# Remodelling a nanobody interface on a retron-type reverse transcriptase

The target is the retron-type RNA-directed DNA polymerase from Gammaproteobacteria, possibly only one domain of it.

Target sequence: MNTQTPTGDDVTQRRDSKPAFSDNLFERVLQRDNILKAWQRVRANKGAAGIDGMTIDEFSAWAKSGHWKRVTTELVTGQYQPSPVRRVEIDKPDGGTRQLGIPTIVDRVIQQAIAQVLTPIFDPDFSDNSFA

Starting nanobody, numbered sequentially along the chain: QVQLQESGGGLVQAGGSLRLSCAASGSIFVVIAMGWYRQAPGKEREQVAGIILLGTTKYADSVKGRFTISRDNDTVYLQMNSLKPEDTAVYYCAAKAVERSYIGKLSDYWGQGTQVTVSS

Every effect reported here is read from how a structure prediction model scores the interface; the structures too are computed, and nothing has been measured.

## The CDR3 flank, Arg100 and the CDR2 edge

The first mutant carries p.Leu106Met, late in CDR3, and its predicted stability is about the same as that of the starting design, which remains the working design. Leu106 lies against target Phe21, Leu118 and Phe122. Met106 instead contacts target Phe131 in a shifted pose, while the side chain of binder Tyr37 gains a hydrogen bond to the backbone of target Phe126. Both residues are hydrophobic and similar in size, which probably explains why the exchange is tolerated.

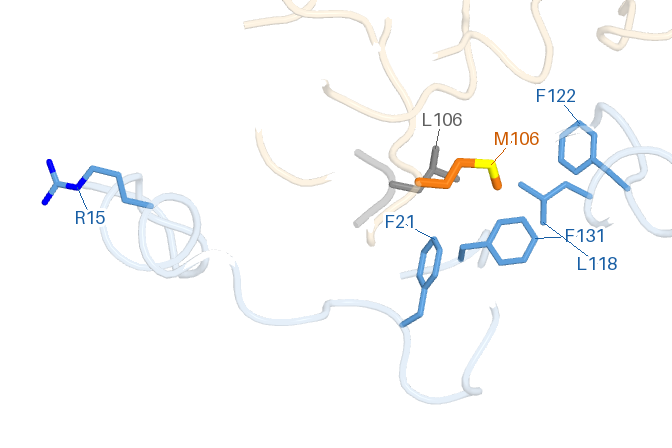
Close-up of p.Leu106Met, with the old side chain in gray, the new one in orange and target residues Phe21, Leu118, Phe122 and Phe131 in blue. Here and below, any dashes link polar atoms that lie close in one sampled model; only those that persist from model to model count as bonds in the text.

p.Arg100Phe, in the middle of CDR3, is predicted to strongly destabilize the complex and is not kept. In the working design, the Arg100 side chain hydrogen-bonds to the backbone of target Ser83, in a loop. Phe cannot make such a bond through its side chain, a likely part of the loss. The model finds no dependable placement for the mutant, so any new contacts remain unknown.

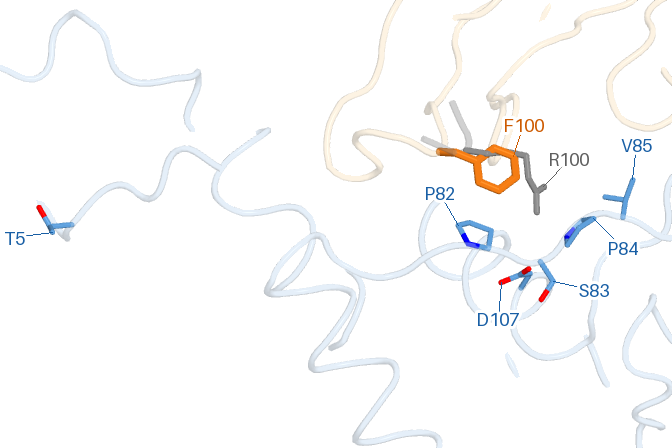
Close-up of p.Arg100Phe beside target residues Pro82, Ser83, Pro84 and Val85.

The mutation p.Thr56Ile, in CDR2, is predicted to destabilize the complex, and the working design stays unchanged. Thr56 hydrogen-bonds to target Asp123 and lies against it; Ile56 holds no lasting contact with the target. Ile has no polar group to offer the acidic Asp123, which probably accounts for part of the cost. The pose also shifts: Ala33 gains contact with Phe122 and Lys96 with Phe126, but Ile52 loses Phe126.

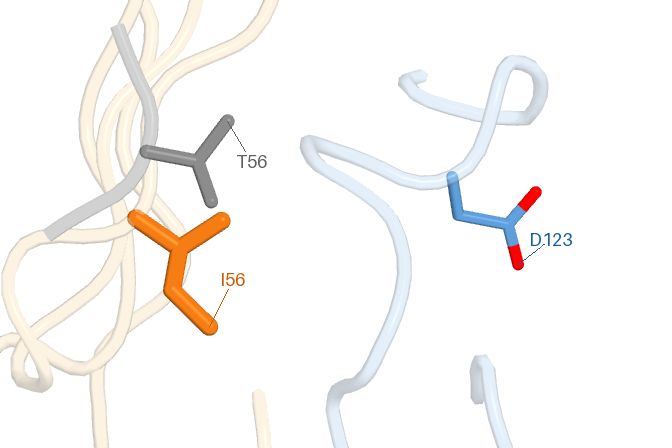
Close-up of p.Thr56Ile beside target residue Asp123.

## Phe29 in CDR1 and the CDR3 tip

A double mutant, p.Phe29Ser + p.Tyr102Asp, joins a change in CDR1 to one in CDR3. It is predicted to strongly destabilize the complex and is set aside. Phe29 sits among target Pro82, Asp107, Ile110, Gln111 and Ile114, and its backbone hydrogen-bonds to Gln111. Tyr102 has no steady target contact. Small, polar Ser cannot fill the space of Phe, a plausible reason for some of the loss, but the two effects cannot be separated, and the mutant has no trustworthy pose.

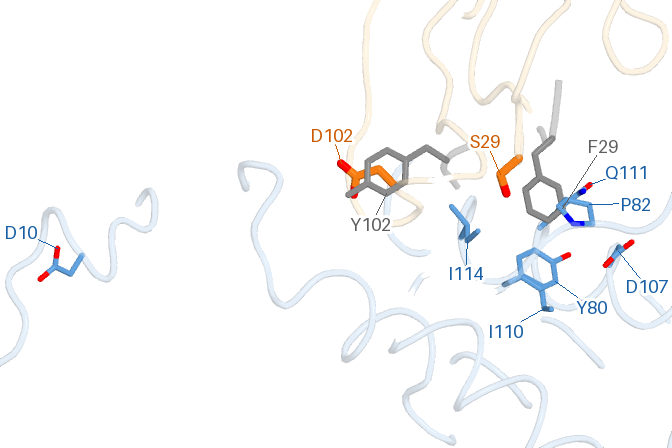
Close-up of p.Phe29Ser + p.Tyr102Asp beside target residues Pro82, Asp107, Ile110, Gln111 and Ile114.

p.Ser101Pro places a proline next to Arg100. This mutant, too, is predicted to strongly destabilize the complex, so the working design is retained. Ser101 makes no steady target contact, whereas Pro101 reaches Tyr80 and Pro82. Around it, however, the pose moves: Arg100 loses its hydrogen bond to the Ser83 backbone, Ile103 loses Leu75 and Ile52 loses Phe126. Tyr37 gains a side-chain hydrogen bond to the Phe126 backbone, and Lys96 gains contact with Phe126. Proline restricts the backbone, which may disturb the loop that positions Arg100 and Ile103.

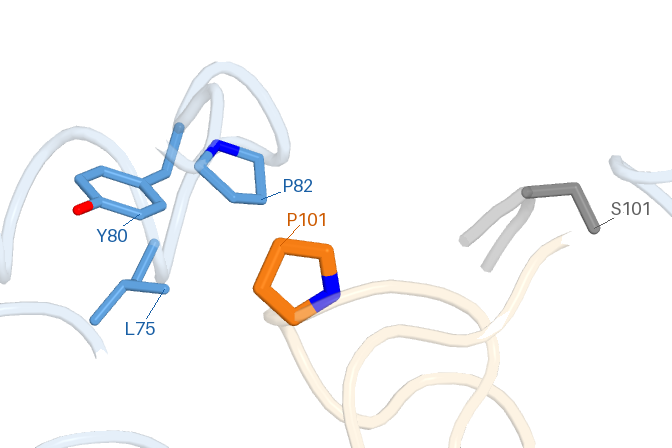
Close-up of p.Ser101Pro, with the old binder laid onto the new pose, beside target residues Leu75, Tyr80 and Pro82.

In the double mutant p.Phe29Leu + p.Ile32Thr, both changes fall in CDR1. The pair is predicted to strongly destabilize the complex and is not adopted. Phe29 has the contacts described above, and Ile32 lies against target Ala115, Leu118 and Phe122. Leu lacks the aromatic ring of Phe, and Thr is more polar than Ile, so both changes plausibly weaken hydrophobic packing. Neither is tested alone, and the model gives no reliable pose from which to assign the loss.

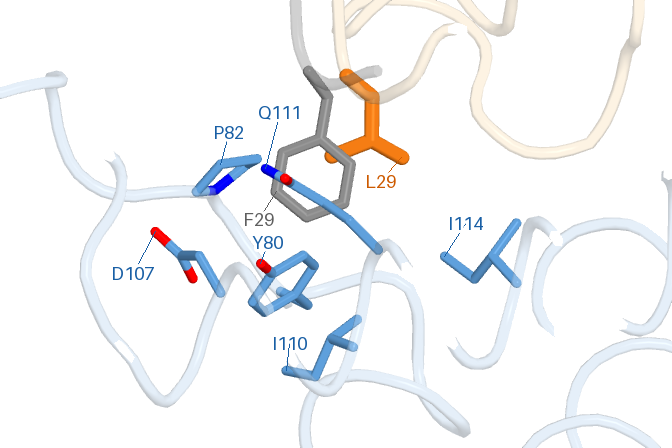
Close-up of p.Phe29Leu beside target residues Tyr80, Pro82, Asp107, Ile110, Gln111 and Ile114.

## Position 96 and the length of CDR3

The mutant p.Leu54Asp + p.Lys96Tyr, with one change in CDR2 and one in CDR3, is predicted to stabilize the complex and becomes the working design. Residue 54 touches target Thr119 both before and after the change. Lys96 lies against Phe122 and Phe131; Tyr96 contacts Phe122 and Phe126 in a shifted pose. An aromatic side chain plausibly suits these aromatic neighbours, though the pair leaves the share of each mutation open.

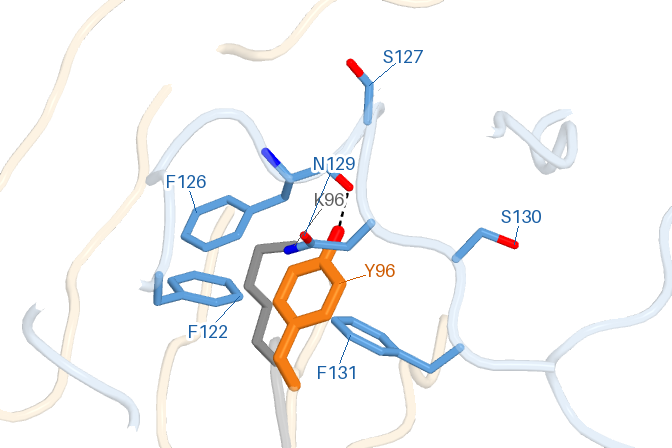
Close-up of p.Lys96Tyr beside target residues Phe122, Phe126 and Phe131.

On this new background, p.Arg100Tyr is predicted to strongly destabilize the complex and is rejected. Tyr100 packs against target Pro82, but the side-chain hydrogen bond to the Ser83 backbone disappears, which likely contributes to the loss. In the shifted pose, Phe29 also loses Ile114 and Asp54 loses Thr119, while Lys58 gains Phe126.

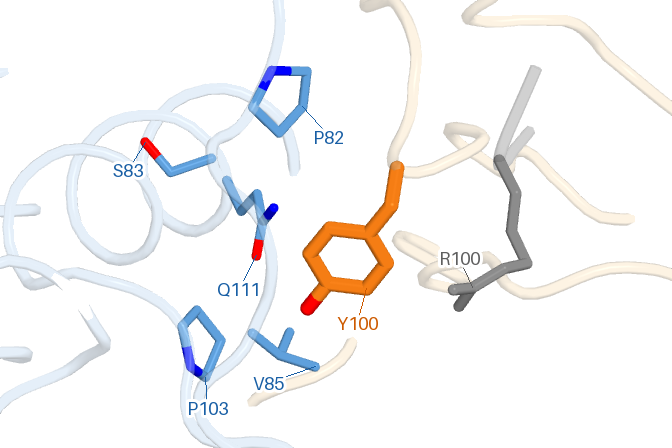
Close-up of p.Arg100Tyr, with the old binder laid onto the new pose, beside target residues Pro82, Ser83, Val85 and Gln111.

p.Asp108Leu, near the end of CDR3, leaves the predicted stability about unchanged, and the working design stands. Asp108 makes no steady contact with the target, and Leu108 only grazes Lys18. The pose shifts, but a side chain with so little contact on either side of the exchange would be expected to matter little.

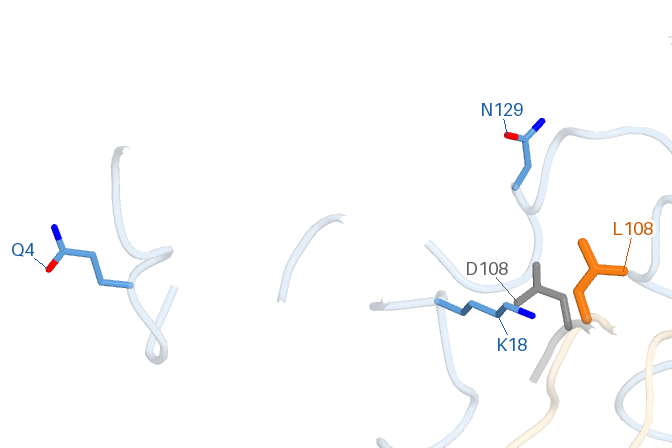
Close-up of p.Asp108Leu beside target residues Gln4, Lys18 and Asn129.

With p.Arg100Lys, position 100 keeps its positive charge, yet the mutant is predicted to destabilize the complex and is not carried forward. Lys100 rests against Pro82 and does not reproduce Arg100's hydrogen bond to the Ser83 backbone. Charge alone therefore seems insufficient here. Asp54 loses Thr119, while binder Glu44 gains a salt bridge with target Arg15.

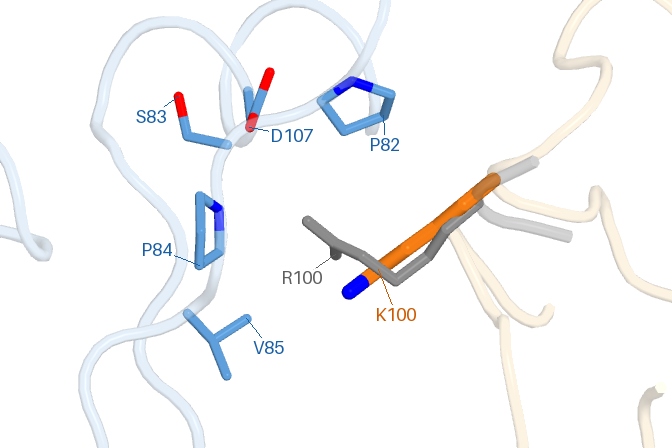
Close-up of p.Arg100Lys beside target residues Pro82, Ser83, Pro84 and Val85.

The double mutant p.Tyr96Phe + p.Tyr109Phe removes two hydroxyl groups from CDR3. It is predicted to strongly destabilize the complex, and the working design is kept. Tyr96 contacts Phe122 and Phe126, whereas Tyr109 has no steady target contact. Both aromatic rings remain, so loss of a hydroxyl at one position or both may matter. The contacts do not show which, and the mutant has no dependable pose.

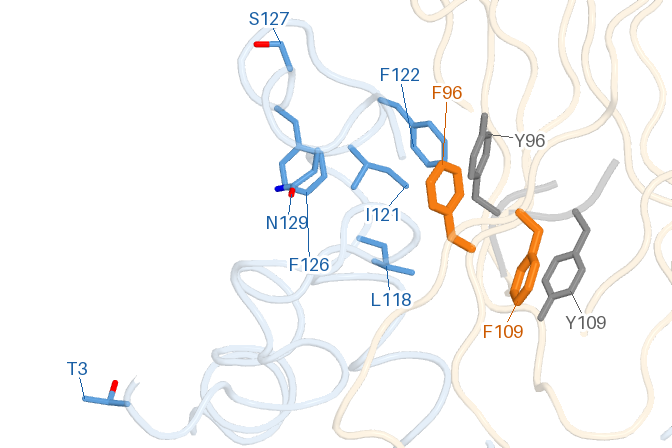
Close-up of p.Tyr96Phe + p.Tyr109Phe beside target residues Leu118, Phe122, Phe126 and Ser127.

## CDR1 position 30 and the CDR3 core

p.Val30Leu, in CDR1, is predicted to stabilize the complex and is taken into the working design. Val30 contacts only target Gln111; Leu30 contacts Gln111, Ile114 and Ala115. The larger hydrophobic side chain probably makes better use of this helical surface. The pose shifts as well: Ile32 gains Phe122 but loses Ala115, and Leu53 also loses Ala115.

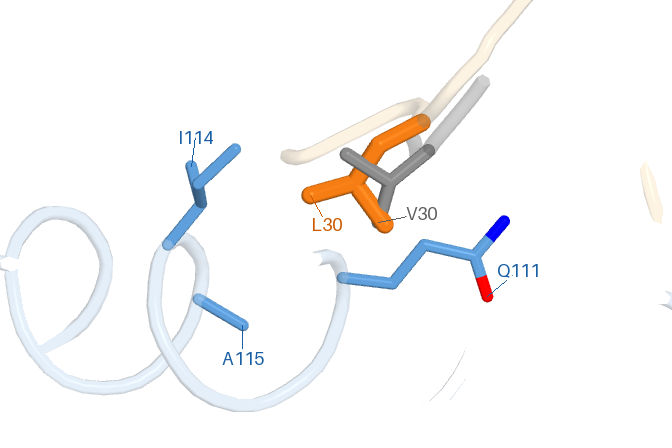
Close-up of p.Val30Leu beside target residues Gln111, Ile114 and Ala115.

p.Lys105Glu reverses a charge in CDR3 and is predicted to strongly destabilize the complex; it is not retained. Lys105 makes only slight contact with target Lys18, while Glu105 forms a salt bridge with it. Gln47 also gains a side-chain hydrogen bond to the Pro124 backbone. Against these gains, Asp72 loses its salt bridge with target Arg98, Phe29 loses Asp107 and Leu30 loses Gln111. These losses may outweigh the new charge pairing, but the contacts do not fully explain so large an effect.

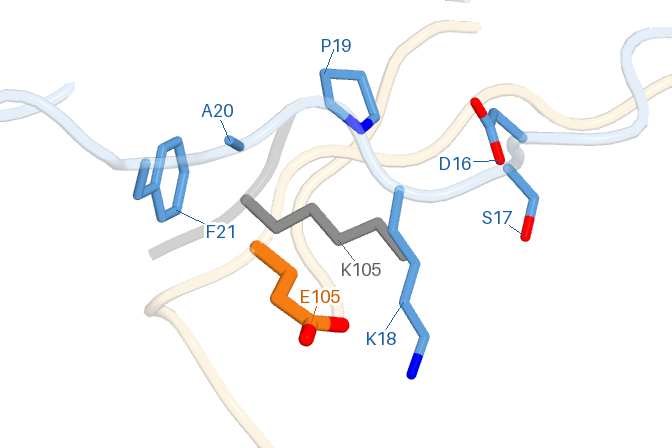
Close-up of p.Lys105Glu beside target residues Asp16, Lys18 and Phe21.

The mutation p.Tyr96Asn is predicted to destabilize the complex, leaving the working design as it was. Both Tyr96 and Asn96 contact target Phe122, though the pose shifts. Asn is smaller and has no aromatic ring, so it probably offers this neighbour a poorer surface.

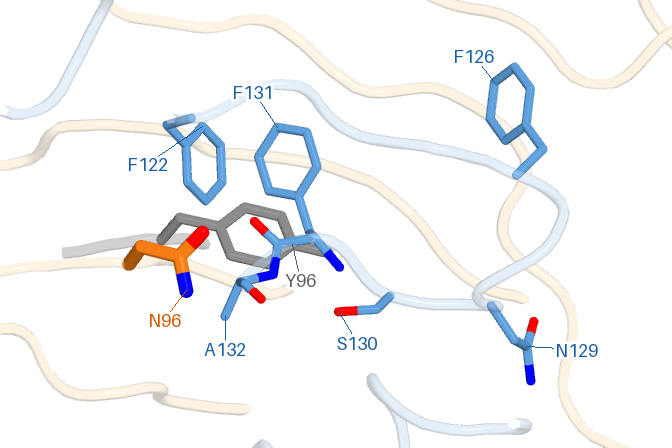
Close-up of p.Tyr96Asn beside target residues Phe122, Phe126 and Phe131.

Two CDR3 changes come together in p.Ile103Arg + p.Lys105Phe, a mutant predicted to strongly destabilize the complex and therefore dropped. Ile103 packs among target Phe26, Leu75, Tyr80 and Pro82, while Lys105 barely meets Lys18. A charged Arg is likely a poor match for the largely hydrophobic site around Ile103. Still, the mutations are not separated, and no reliable pose shows where the new side chains go.

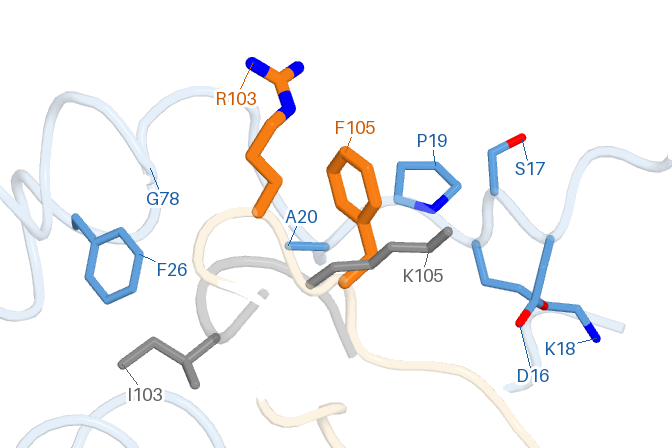
Close-up of p.Ile103Arg + p.Lys105Phe, with the mutant laid onto the earlier design's pose, beside target residues Lys18 and Phe26.

## CDR2 position 50 and the hydrophobic CDR3 contacts

p.Gly50Phe, in CDR2, is predicted to stabilize the complex and enters the working design. Gly50 has only a marginal contact with target Phe126; Phe50 packs against Pro124, and Gln47 gains contact with the same proline. Gly has no side chain to offer, so the added hydrophobic surface is a reasonable source of the gain, although the pose also shifts.

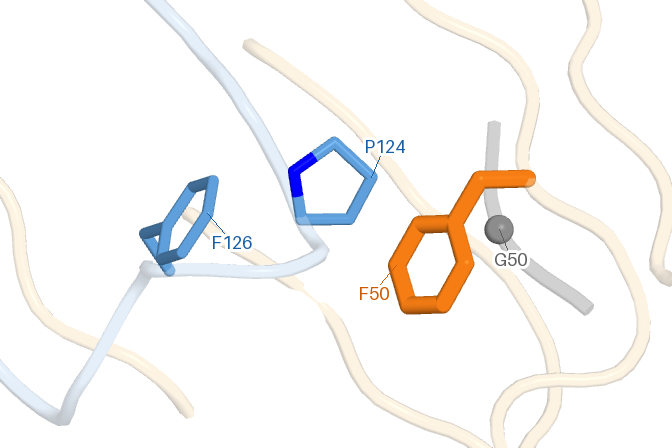
Close-up of p.Gly50Phe beside target residues Pro124 and Phe126.

p.Ile103Pro is predicted to strongly destabilize the complex, and the working design is unchanged. The firm contacts of Ile103 with Phe26, Leu75, Tyr80 and Pro82 give way to weak ones with Leu25, Phe26, Tyr80 and Ile114. Gln47 also loses Pro124 as the pose shifts. Proline is hydrophobic but smaller than Ile, and probably fills this site less well.

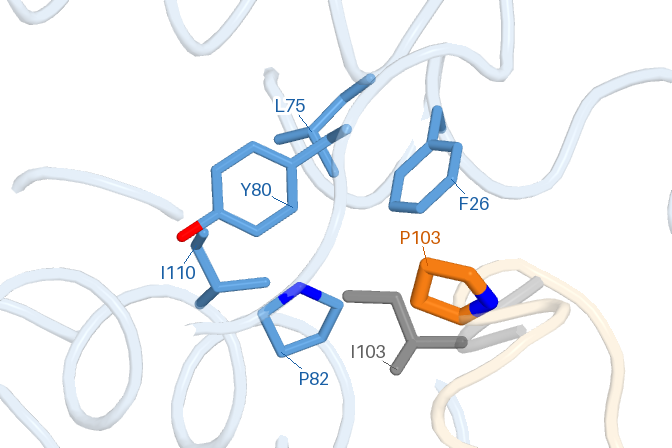
Close-up of p.Ile103Pro beside target residues Phe26, Leu75, Tyr80 and Pro82.

p.Tyr96Lys restores the starting residue at position 96 while keeping the other adopted mutations. It is predicted to destabilize the complex and is not accepted. Tyr96 contacts Phe122 and Ser127; Lys96 contacts Phe122 and Phe126, and Leu30 loses Ala115 in the shifted pose. The loss of the aromatic ring is a likely contributor, and the result supports a favourable role for Tyr96 itself.

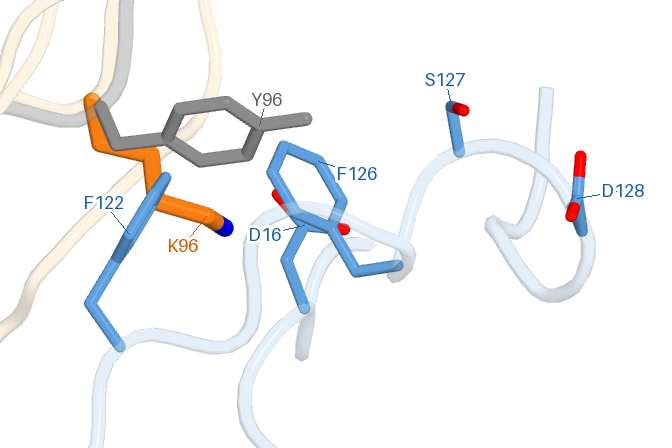
Close-up of p.Tyr96Lys beside target residues Phe122, Phe126 and Ser127.

## The final interface and its requirements

The overall best design combines p.Val30Leu + p.Gly50Phe + p.Leu54Asp + p.Lys96Tyr, and relative to the starting design these are together predicted to strongly stabilize the complex.

Final nanobody sequence: QVQLQESGGGLVQAGGSLRLSCAASGSIFLVIAMGWYRQAPGKEREQVAFIILDGTTKYADSVKGRFTISRDNDTVYLQMNSLKPEDTAVYYCAAYAVERSYIGKLSDYWGQGTQVTVSS

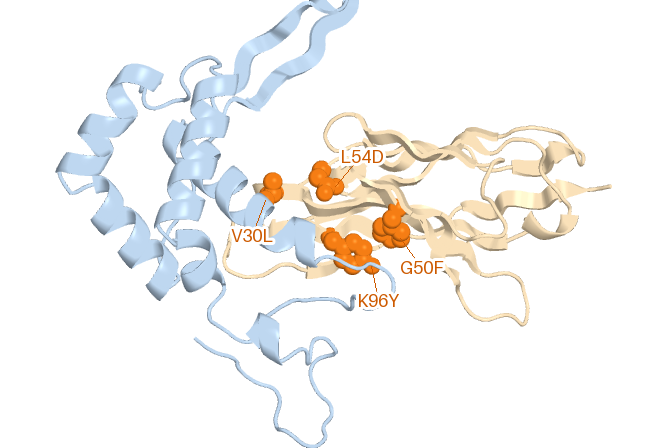
The whole final complex, with the target in pale blue, the binder in pale orange and the side chains that differ from the start shown as orange spheres.

The predictions favor a binder that presents hydrophobic side chains to the target's helices and neighbouring loops. Phe29 and Ile103 appear to be the main anchors: one meets Pro82, Asp107, Ile110 and Gln111, the other Phe26, Leu75, Tyr80 and Pro82. Proline alone at position 103 is strongly disfavoured, while the evidence against Arg there, and against Ser or Leu at position 29, comes only from double mutants. Leu30 and Phe50 extend the hydrophobic surface towards Ile114 and Ala115, and towards Pro124.

Position 100 calls for Arg, whose side chain bonds to the Ser83 backbone; Lys, Tyr and Phe all fare worse. Position 96 favors Tyr over Lys or Asn, with Phe untested on its own. At position 56, a polar Thr is preferred to Ile. The benefit of Asp54 remains unseparated from that of Tyr96.

Proline at position 101 is best avoided, as is Glu at 105, despite its new salt bridge. Positions 106 and 108 look more permissive, at least towards Met and Leu respectively. The broader lesson is that a new contact is not enough if the pose that brings it sacrifices established ones.